# A minibinder against UniProt B1L550

The target was the protein with UniProt accession B1L550.

Target sequence: MRLPEELLERARDIHSEAPSHRIKLDRVGSFGLKVPVEFKGFLLLAEADVWVSLPEGRRGVDLSRQVEAIYELSNPPKDPFSLCREAAISLLEKLNYADSSGVSIRFDAPLQDGESLKYYGVEISSIASDEIINKIRVEILGMTACPCTAELIRAYKSSEIAATHTQRSLGILEVSTKAEHPDPDKLASIIERAMSSPLRTYTKRPDEGGLVIRSLSNARLAEDVVREMIHLFLEEFGHLPEDTHILAAVRSMESVHMHDIYAERSFSLDEIRKEISSH

Starting binder sequence: SEEEAERLADEFRELAERLGYDEIEVTREGNRFTVEAERNGVRVRITVTRDGEEIRVTVEIEKDGKRIRFEYRFTSPEKLEKILKEIERIIRLFLEEE

Folding the sequences together gives this model.
């Protein structure tokens, strides 16, 4: 049933009223929206959150306009990065009482893995005010091999046994910058290259054996995985604004322990360059 | 090069023309080119700078006393078409042409 439109002229506009308690709000929005995106020729279902700030003098946000804004921009489906930035700007323009807006978009990104695909996690966001801050988080699994156990086993039986424990490790890169979002595939590649070996969707025994040998030959502490991520990141993305902020981390699901190992470093580009150049 | 930055500035001049701007000013200051235009109370300023292999595009849009600024940094010319389309869509949001 549709109510008569004439009622709009008689009803109070609740949203535009002043609230009883004049308290500004930082994020008022619609979370968990399903939106289609196109990424590298794939049509993916993404999840989006949209929000705006609310000044102390305004009672409510026009929530239907928020939802409309992102859905209009998502039809036809397009690149999630453009969608994210454009939606954040559109919210700020359309809801002119807000001094900031935000959009986040989450999806699983396909990555070619031989004859098949594997997937990694991507979350992007754009926060718009008088400028735009773009953030991307990439998470991908890889294989790590323990160098300490490898050395102990080598010493015990010298050249007869080459072994250590291997495990899945989750690598994380998070970048916040005033420039456009970095390419997620390049971030995923940095993480995989920092690990002892990538994980495969499928292997046969000869290939599986090779993967294990590769990981043993490239055994790394979780700490050194993080250091390698940072090194590779600076080579690829050192051109970003100096105040760009990065978090690099590894969570290793150690096969010989009941618990995980974690290593993390956060920094700005100008901070890390000064640190490296002082050595 | 300065010539490549100038050709890029021409692309943004043409973008403004497609959006219906008819008072478009292009100025040069060394390796920096600025495209400025105003239509229906919507002012745009697009600055193109070449720094080595990196091209930087900064966009400022102002409407009703509010201003927003965003930027792109790239080295590959194949990104240009996507960037032009995105900037055009963003400016059109402020012009309310659809």
């Amino acid at each position: 049933m549709r109510l008569p439109e004439e009622l709009l002229e008689r009803a109070r506009d609740i949203h535009s009223e002043a609230p009883s308690h004049r308290i500004k709000l930082d994020r008022v929005g619609s979370f968990g929206l399903k939106v289609p995106v196109e990424f590298k020729g794939f049509l993916l279902l993404a999840e989006a959150d949209v929000w705006v700030s609310l000044p102390e003098g305004r009672r409510g946000v026009d929530l239907s306009r928020q939802v409309e804004a992102i859905y209009e921009l998502s039809n036809p489906p397009k690149d999630p990065f453009s969608l994210c930035r454009e939606a954040a700007i559109s919210l700020l323009e359309k809801l002119n009482y807000a001094d900031s807006s935000g959009v986040s978009i989450r999806f699983d990104a396909p990555l070619q893995d031989g004859e098949s695909l594997k997937y990694y996690g991507v979350e992007i966001s754009s926060i718009a005010s008088d400028e735009i801050i773009n953030k991307i988080r990439v998470e991908i699994l890889g294989m790590t091999a323990c160098p300490c156990t490898a050395e102990l086993i080598r010493a015990y039986k010298s050249s007869e046994i080459a072994a250590t424990h291997t495990q899945r490790s989750l690598g994380i890169l998070e970048v916040s910058t005033k420039a456009e979002h970095p390419d997620p595939d390049k971030l995923a590649s940095i993480i995989e290259r920092a690990m002892s070996s990538p994980l495969r969707t499928y292997t046969k025994r000869p290939d599986e054996g090779g993967l294990v040998i590769r990981s043993l030959s490239n055994a790394r502490l979780a700490e050194d995985v993080v250091r390698e991520m940072i090194h590779l990141f600076l080579e690829e993305f050192g051109h970003l604004p100096e105040d760009t902020h990065i978090l690099a981390a590894v969570r290793s699901m150690e096969s010989v322990h009941m618990h995980d190992i974690y290593a993390e470093r956060s920094f700005s580009l100008d901070e890390i360059r000064k640190e490296i150049s002082s050595h | 090069s300065e010539e490549e930055a100038e050709r890029l500035a021409d692309e943004f001049r043409e973008l403004a023309e497609r959006l219906g701007y008819d008072e478009i000013e292009v100025t040069r200051e060394g390796n920096r080119f600025t495209v400025e235009a105003e239509r229906n109370g919507v002012r745009v300023r697009i600055t193109v700078t070449r720094d080595g292999e990196e091209i930087r595009v900064t966009v400022e849009i102002e409407k009703d006393g509010k201003r927003i600024r965003f930027e792109y940094r790239f080295t590959s010319p194949e990104k240009l078409e996507k960037i032009l389309k995105e900037i055009e869509r963003i400016i059109r949001l402020f012009l309310e042409e659809e």

All structures and binding effects described here were computed, and none should be taken as an experimental measurement.

## The Glu180 loop and the binder's helices

The first candidate combined Lys79Glu and Ile83Ala, which rendered the binder less potent in predicted binding than the starting design. Binder Lys79, on helix 2, had formed a salt bridge with target Glu180, whereas the glutamate found no steady partner. Position 83, on the same helix, had no lasting target contact before or after. Placing an acid near an acid may have hurt, as may shrinking a hydrophobic side chain within the binder, but the two effects could not be separated.

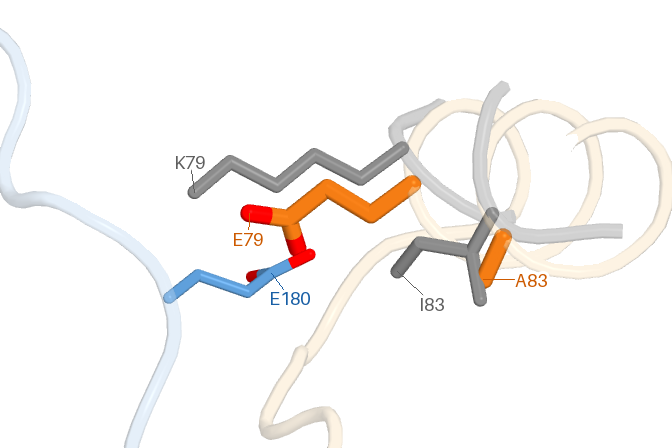
Lys79Glu and Ile83Ala with target Glu180, showing old side chains in gray, new ones in orange and the target in blue. These views use one predicted model apiece and draw its polar contacts as dashes; the description keeps to bonds found in a majority of the models.

When Tyr72His went into the binder, predicted affinity fell sharply. Binder Tyr72, on strand 5, had rested against target Glu180, and with histidine there the complex had no reliably modelled arrangement. I would infer that the larger ring supplied packing that a smaller, more polar imidazole could not. The starting design remained the incumbent.

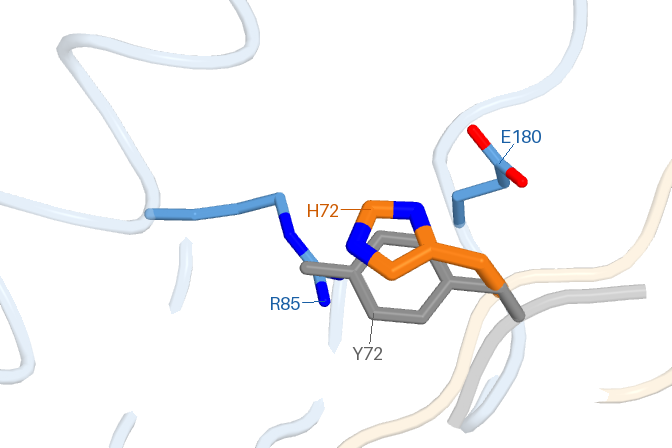
Tyr72His with target Arg85 and Glu180.

All told, the Phe12Leu candidate was predicted to bind about as well as the incumbent, and it was not kept. Position 12 lay on binder helix 1, where neither side chain steadily touched the target. Apparently leucine was an adequate hydrophobic substitute for the ring.

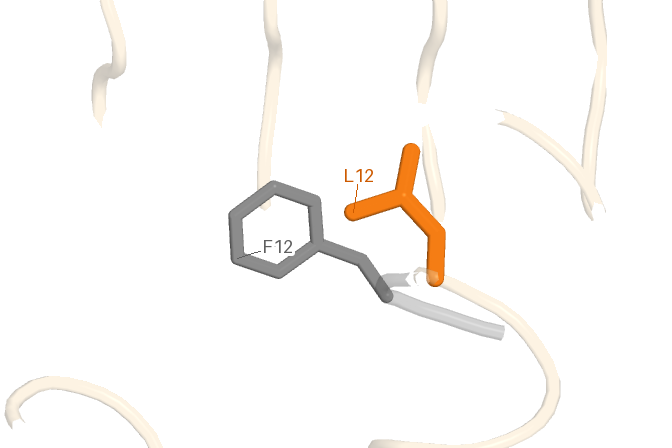
Phe12Leu, with no target residue near enough to draw.

Ala5Leu was predicted to leave the binder holding the target more tightly, and this candidate became the incumbent. Neither alanine nor leucine at this helix 1 position engaged the target, although elsewhere binder Glu71 gained packing against target Lys178. A larger hydrophobic side chain might have settled the binder's fold, but the contacts offered no direct explanation.

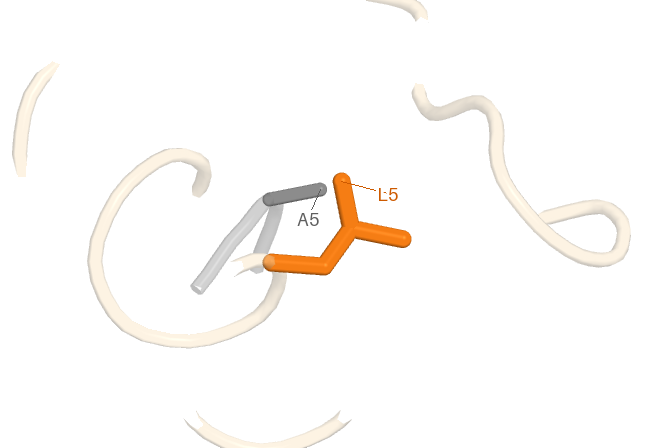
Ala5Leu, with no target residue within drawing range.

For the candidate pairing Leu5Ala with Lys79Tyr, expected binding was weaker than the incumbent's. Binder Tyr79 only grazed target Asp183, in place of the lysine's salt bridge to target Glu180. Binder Glu71 also came off target Lys178, and binder Arg73 lost its hydrogen bond to the backbone of target His239. Position 5 still made no steady contact, but undoing the previous gain could have explained the decline by itself, so the tyrosine's share was unclear.

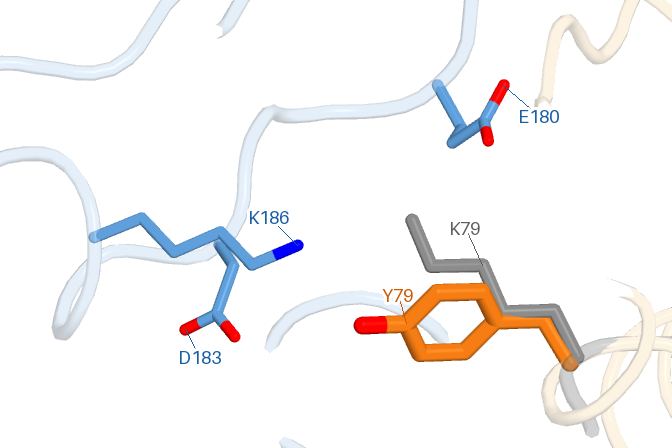
Lys79Tyr with target Glu180, Asp183 and Lys186.

## Strand 5 and the loops it meets

Together, Leu5Ala, Glu71Leu and Arg73Thr rendered the binder slightly less potent in predicted binding, so the incumbent stayed. On strand 5, Leu71 did what the glutamate had done, lying against target Lys178 and Ala179 and hydrogen bonding to Glu180 backbone to backbone. Binder Thr73 kept a backbone hydrogen bond to target Glu180 but lacked the arginine's contacts with Ala179, His239 and Pro241. Since reverting position 5, away from the interface, should itself have cost something, the strand changes seemed jointly tolerable.

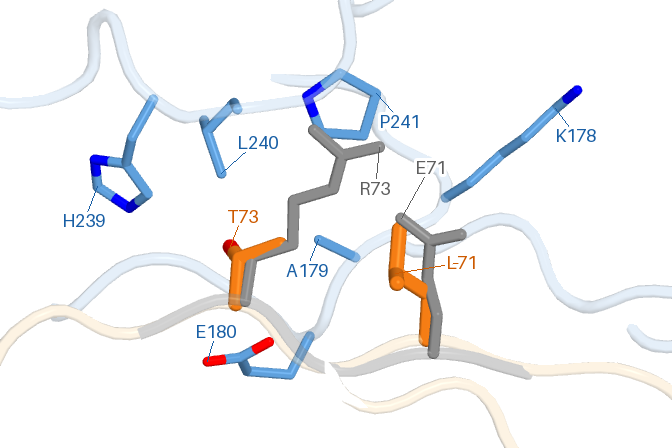
Arg73Thr and Glu71Leu with target Lys178, Ala179, Glu180, His239 and Pro241.

When Val44Ile and Lys66Arg were introduced, computed affinity held about level, and the pair was not adopted. Position 44, on binder strand 3, stayed clear of the target. On strand 5, Lys66 had hydrogen bonded to the backbone of target Asn96; arginine reached the backbones of Leu92 and Ala98 as well and leaned on Leu92. Binder Ile68 also picked up target Ile132. A guanidinium group is well shaped to bridge backbone carbonyls, yet here the richer contacts brought no evident benefit.

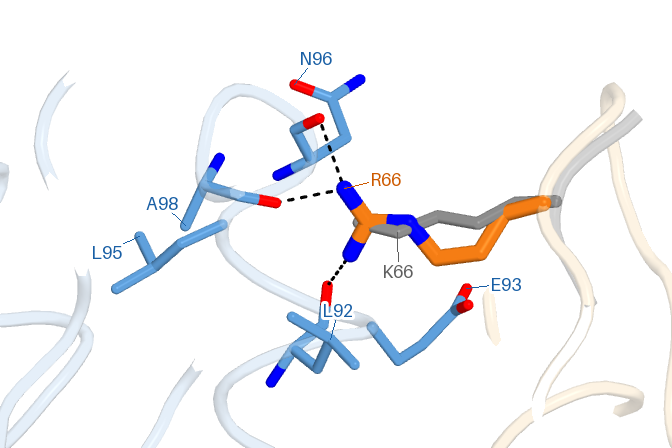
Lys66Arg with target Leu92, Glu93, Leu95, Asn96 and Ala98.

On balance, the candidate with Glu54Thr and Lys66Arg was predicted to bind slightly more strongly, and both changes joined Leu5 in the incumbent. Arg66 made the same contacts as in the previous candidate. On binder strand 4, Glu54 had only brushed target His239, whereas threonine settled against it. Binder Arg73 added packing on that histidine too, while binder Glu71 slipped off target Lys178. The comparison pointed toward Thr54 as the useful difference, though it was never tested alone.

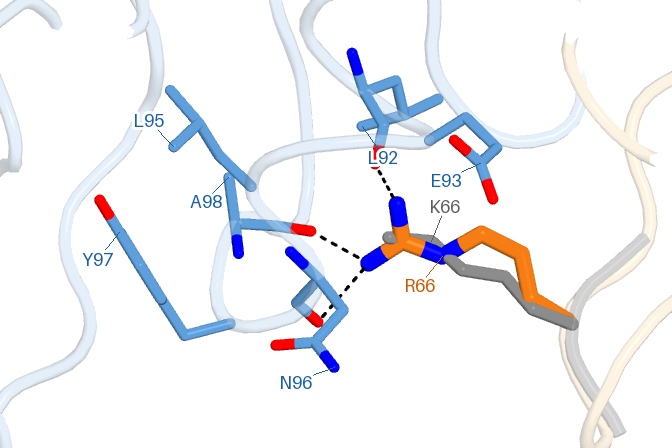
Lys66Arg with target Leu92, Glu93, Leu95, Asn96, Tyr97 and Ala98.

Arg73Val, Lys85Glu and Glu98Arg were predicted to leave binding about as tight as before, and the incumbent stood. Binder Val73 retained packing against target Ala179, His239 and Pro241 and the backbone bond to Glu180, giving up Leu240 and the hydrogen bond to His239. A compact nonpolar side chain thus seemed able to do much of the arginine's work. Binder position 85, on helix 2, stayed out of contact, and the terminal Arg98 merely skimmed target Arg65.

Elsewhere, binder Arg69 and Glu71 gained packing on target Glu131 and Lys178, respectively. Against that, binder Thr54 and Arg66 lost their packing, and Glu71 lost its backbone bond to target Glu180.

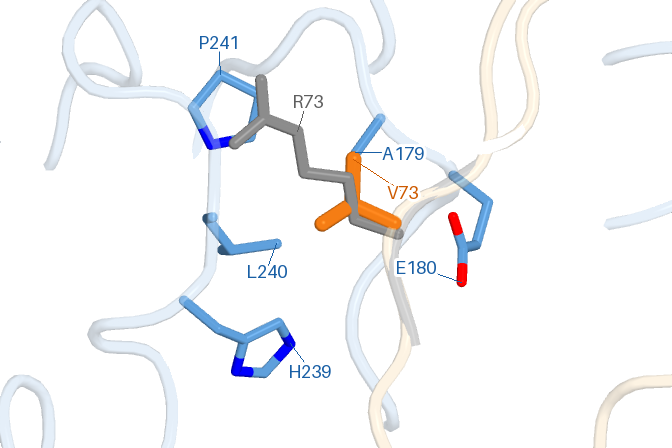
Arg73Val with target Ala179, Glu180, His239, Leu240 and Pro241.

## The binder's C-terminal end and the target helix

For the Leu93Met and Glu98Arg candidate, expected binding was far weaker than the incumbent's. Binder Leu93, on helix 2, had sat against target Ser90, while binder Glu98 had no steady partner. After the changes, the binder could not be placed with confidence. One possibility was that branched leucine fitted the target helix in a way that longer, more flexible methionine could not.

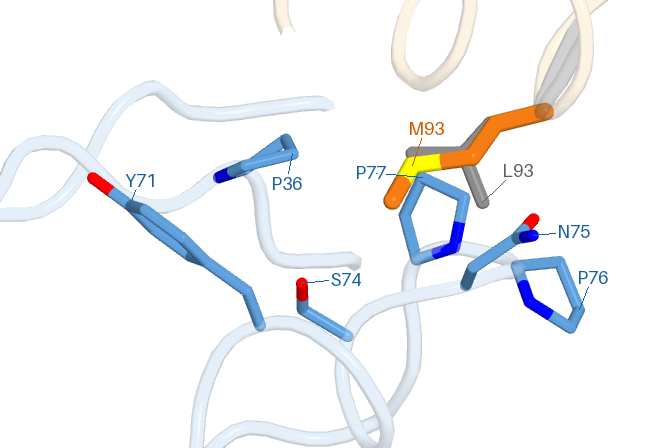
Leu93Met, with the old binder laid onto the new pose, alongside target Pro36, Tyr71, Ser74, Asn75, Pro76 and Pro77.

Glu98Arg alone rendered the binder neither appreciably more nor less potent in the prediction, and it was not adopted here. Unlike the glutamate, the arginine formed a salt bridge with target Glu93, hydrogen bonded to its backbone and lay against target Asn96. Meanwhile binder Thr54 lost target His239 and binder Arg73 lost target Leu240, perhaps offsetting the gain. This neutral result implicated Leu93Met in the preceding decline.

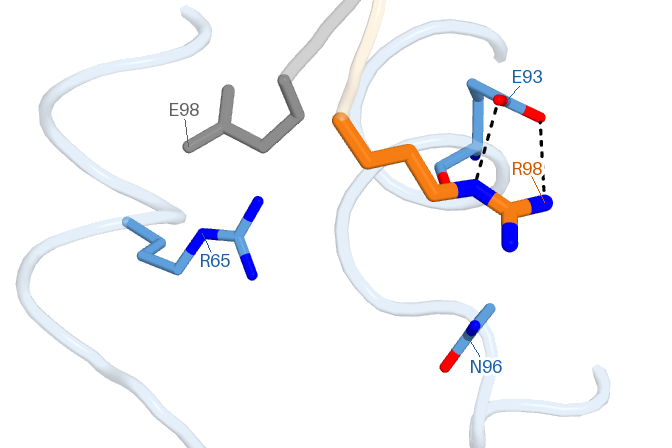
Glu98Arg with target Arg65, Glu93 and Asn96.

When Arg73Val, Ile83Tyr and Leu93Met went in together, predicted affinity dropped steeply, and the candidate was set aside. No trustworthy arrangement remained to compare with the old contacts of binder Arg73 around target His239 or binder Leu93 on target Ser90. Valine at 73 had been tolerated earlier, so suspicion again fell on the methionine. A bulky tyrosine replacing Ile83, which had no steady target contact, could also have disturbed the fold.

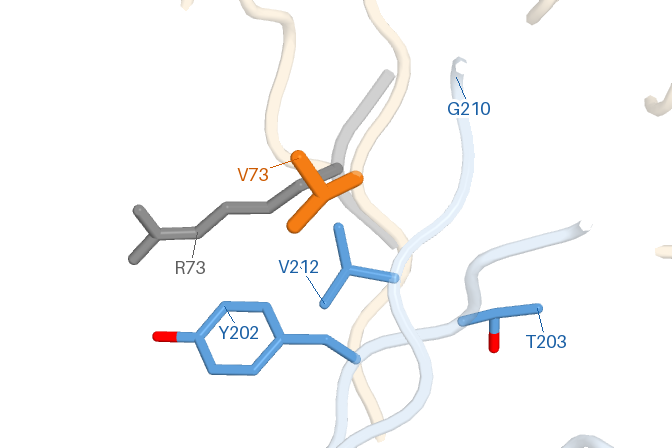
Arg73Val, with the old binder laid onto the new pose, alongside target Tyr202, Thr203, Gly210 and Val212.

## The Lys178 and His239 loops

All told, the candidate carrying Glu71Met, Arg73Val and Glu98Arg was predicted to bind more strongly, and it became the incumbent. Binder Met71 lay against target Lys178, in place of the glutamate's backbone bond to Glu180. Binder Val73 again covered target Ala179, His239 and Pro241 and kept its backbone bond to Glu180. Binder Arg98 engaged target Glu93 and Asn96 as it had alone, while binder Thr54 lost its hold on target His239.

Val73 and Arg98 had been neutral alongside Lys85Glu, which made Met71 a plausible contributor, perhaps because methionine suits the hydrocarbon stem of a lysine. Still, the gain could be assigned only to the combination.

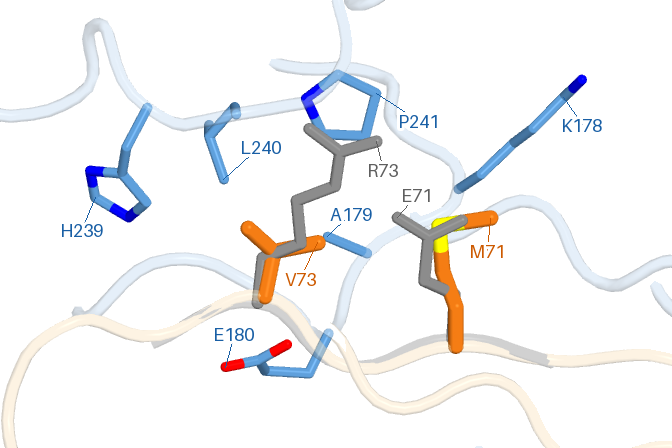
Arg73Val and Glu71Met with target Lys178, Ala179, Glu180, His239 and Pro241.

Thr47Glu, Thr75Val and Ser76Asp left modelled binding about as tight as the incumbent's, and they were not kept. Binder positions 47, on strand 3, and 76, in a loop, made no steady target contact either way. In that loop, Val75 rested on target His239 as the similarly shaped threonine had, suggesting that the hydroxyl mattered little. Binder Thr54 regained that histidine, and binder Ile68 traded target Ile89 for Leu92.

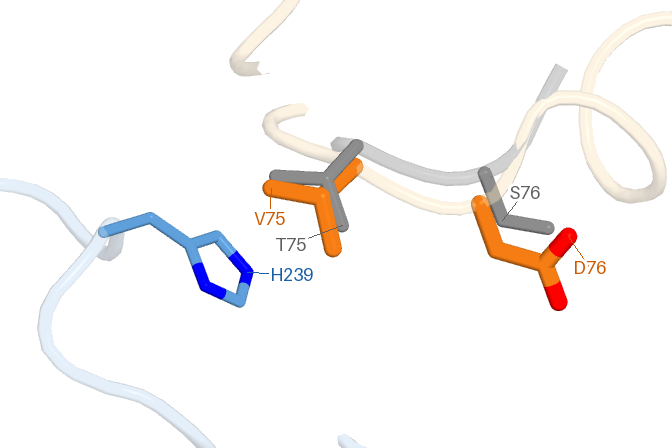
Thr75Val and Ser76Asp with target His239.

## The interface as a whole

The best design carried Ala5Leu, Glu54Thr, Lys66Arg, Glu71Met, Arg73Val and Glu98Arg. It was predicted to bind far better than the starting design, through a confidently modelled interface.

Final binder sequence: SEEELERLADEFRELAERLGYDEIEVTREGNRFTVEAERNGVRVRITVTRDGETIRVTVEIEKDGRRIRFMYVFTSPEKLEKILKEIERIIRLFLEER

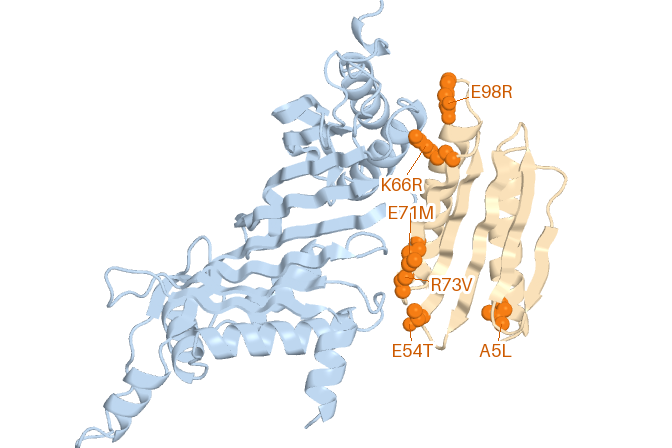
The whole final complex, with the target in pale blue, the binder in pale orange and side chains that differ from the start as orange spheres.

Against this target, the predictions favored largely nonpolar contacts along binder strand 5: Ile68 and Phe70 around target Ile89, Met71 on Lys178, Tyr72 on Glu180, and a compact Val73 among Ala179, His239 and Pro241. Backbone hydrogen bonds secured that strand, from binder Arg69 to target Asp130 and Ile132 and from binder Val73 to target Glu180. On binder helix 2, hydrophobic Ile90, Leu93 and Phe94 covered the target helix around Ile89 and Ser90. Leucine was preferred to alanine at binder position 5, outside the interface, while the case for threonine at 54 was weaker.

Around this center, the favored design mostly offered basic side chains. Binder Lys63 and Arg98 met target Glu93, binder Lys82 met target Asp79, binder Arg89 met target Glu86, and binder Arg66 bonded to the target backbone around Asn96. Conversely, the binder's own Glu86 paired with target Arg85. Many of these positions were never varied, and extra contacts did not always improve predicted binding.

The predictions argued most strongly against histidine at binder position 72 and, by inference, methionine at 93. They also disfavored combining an acid at 79 with alanine at 83, and giving up Leu5.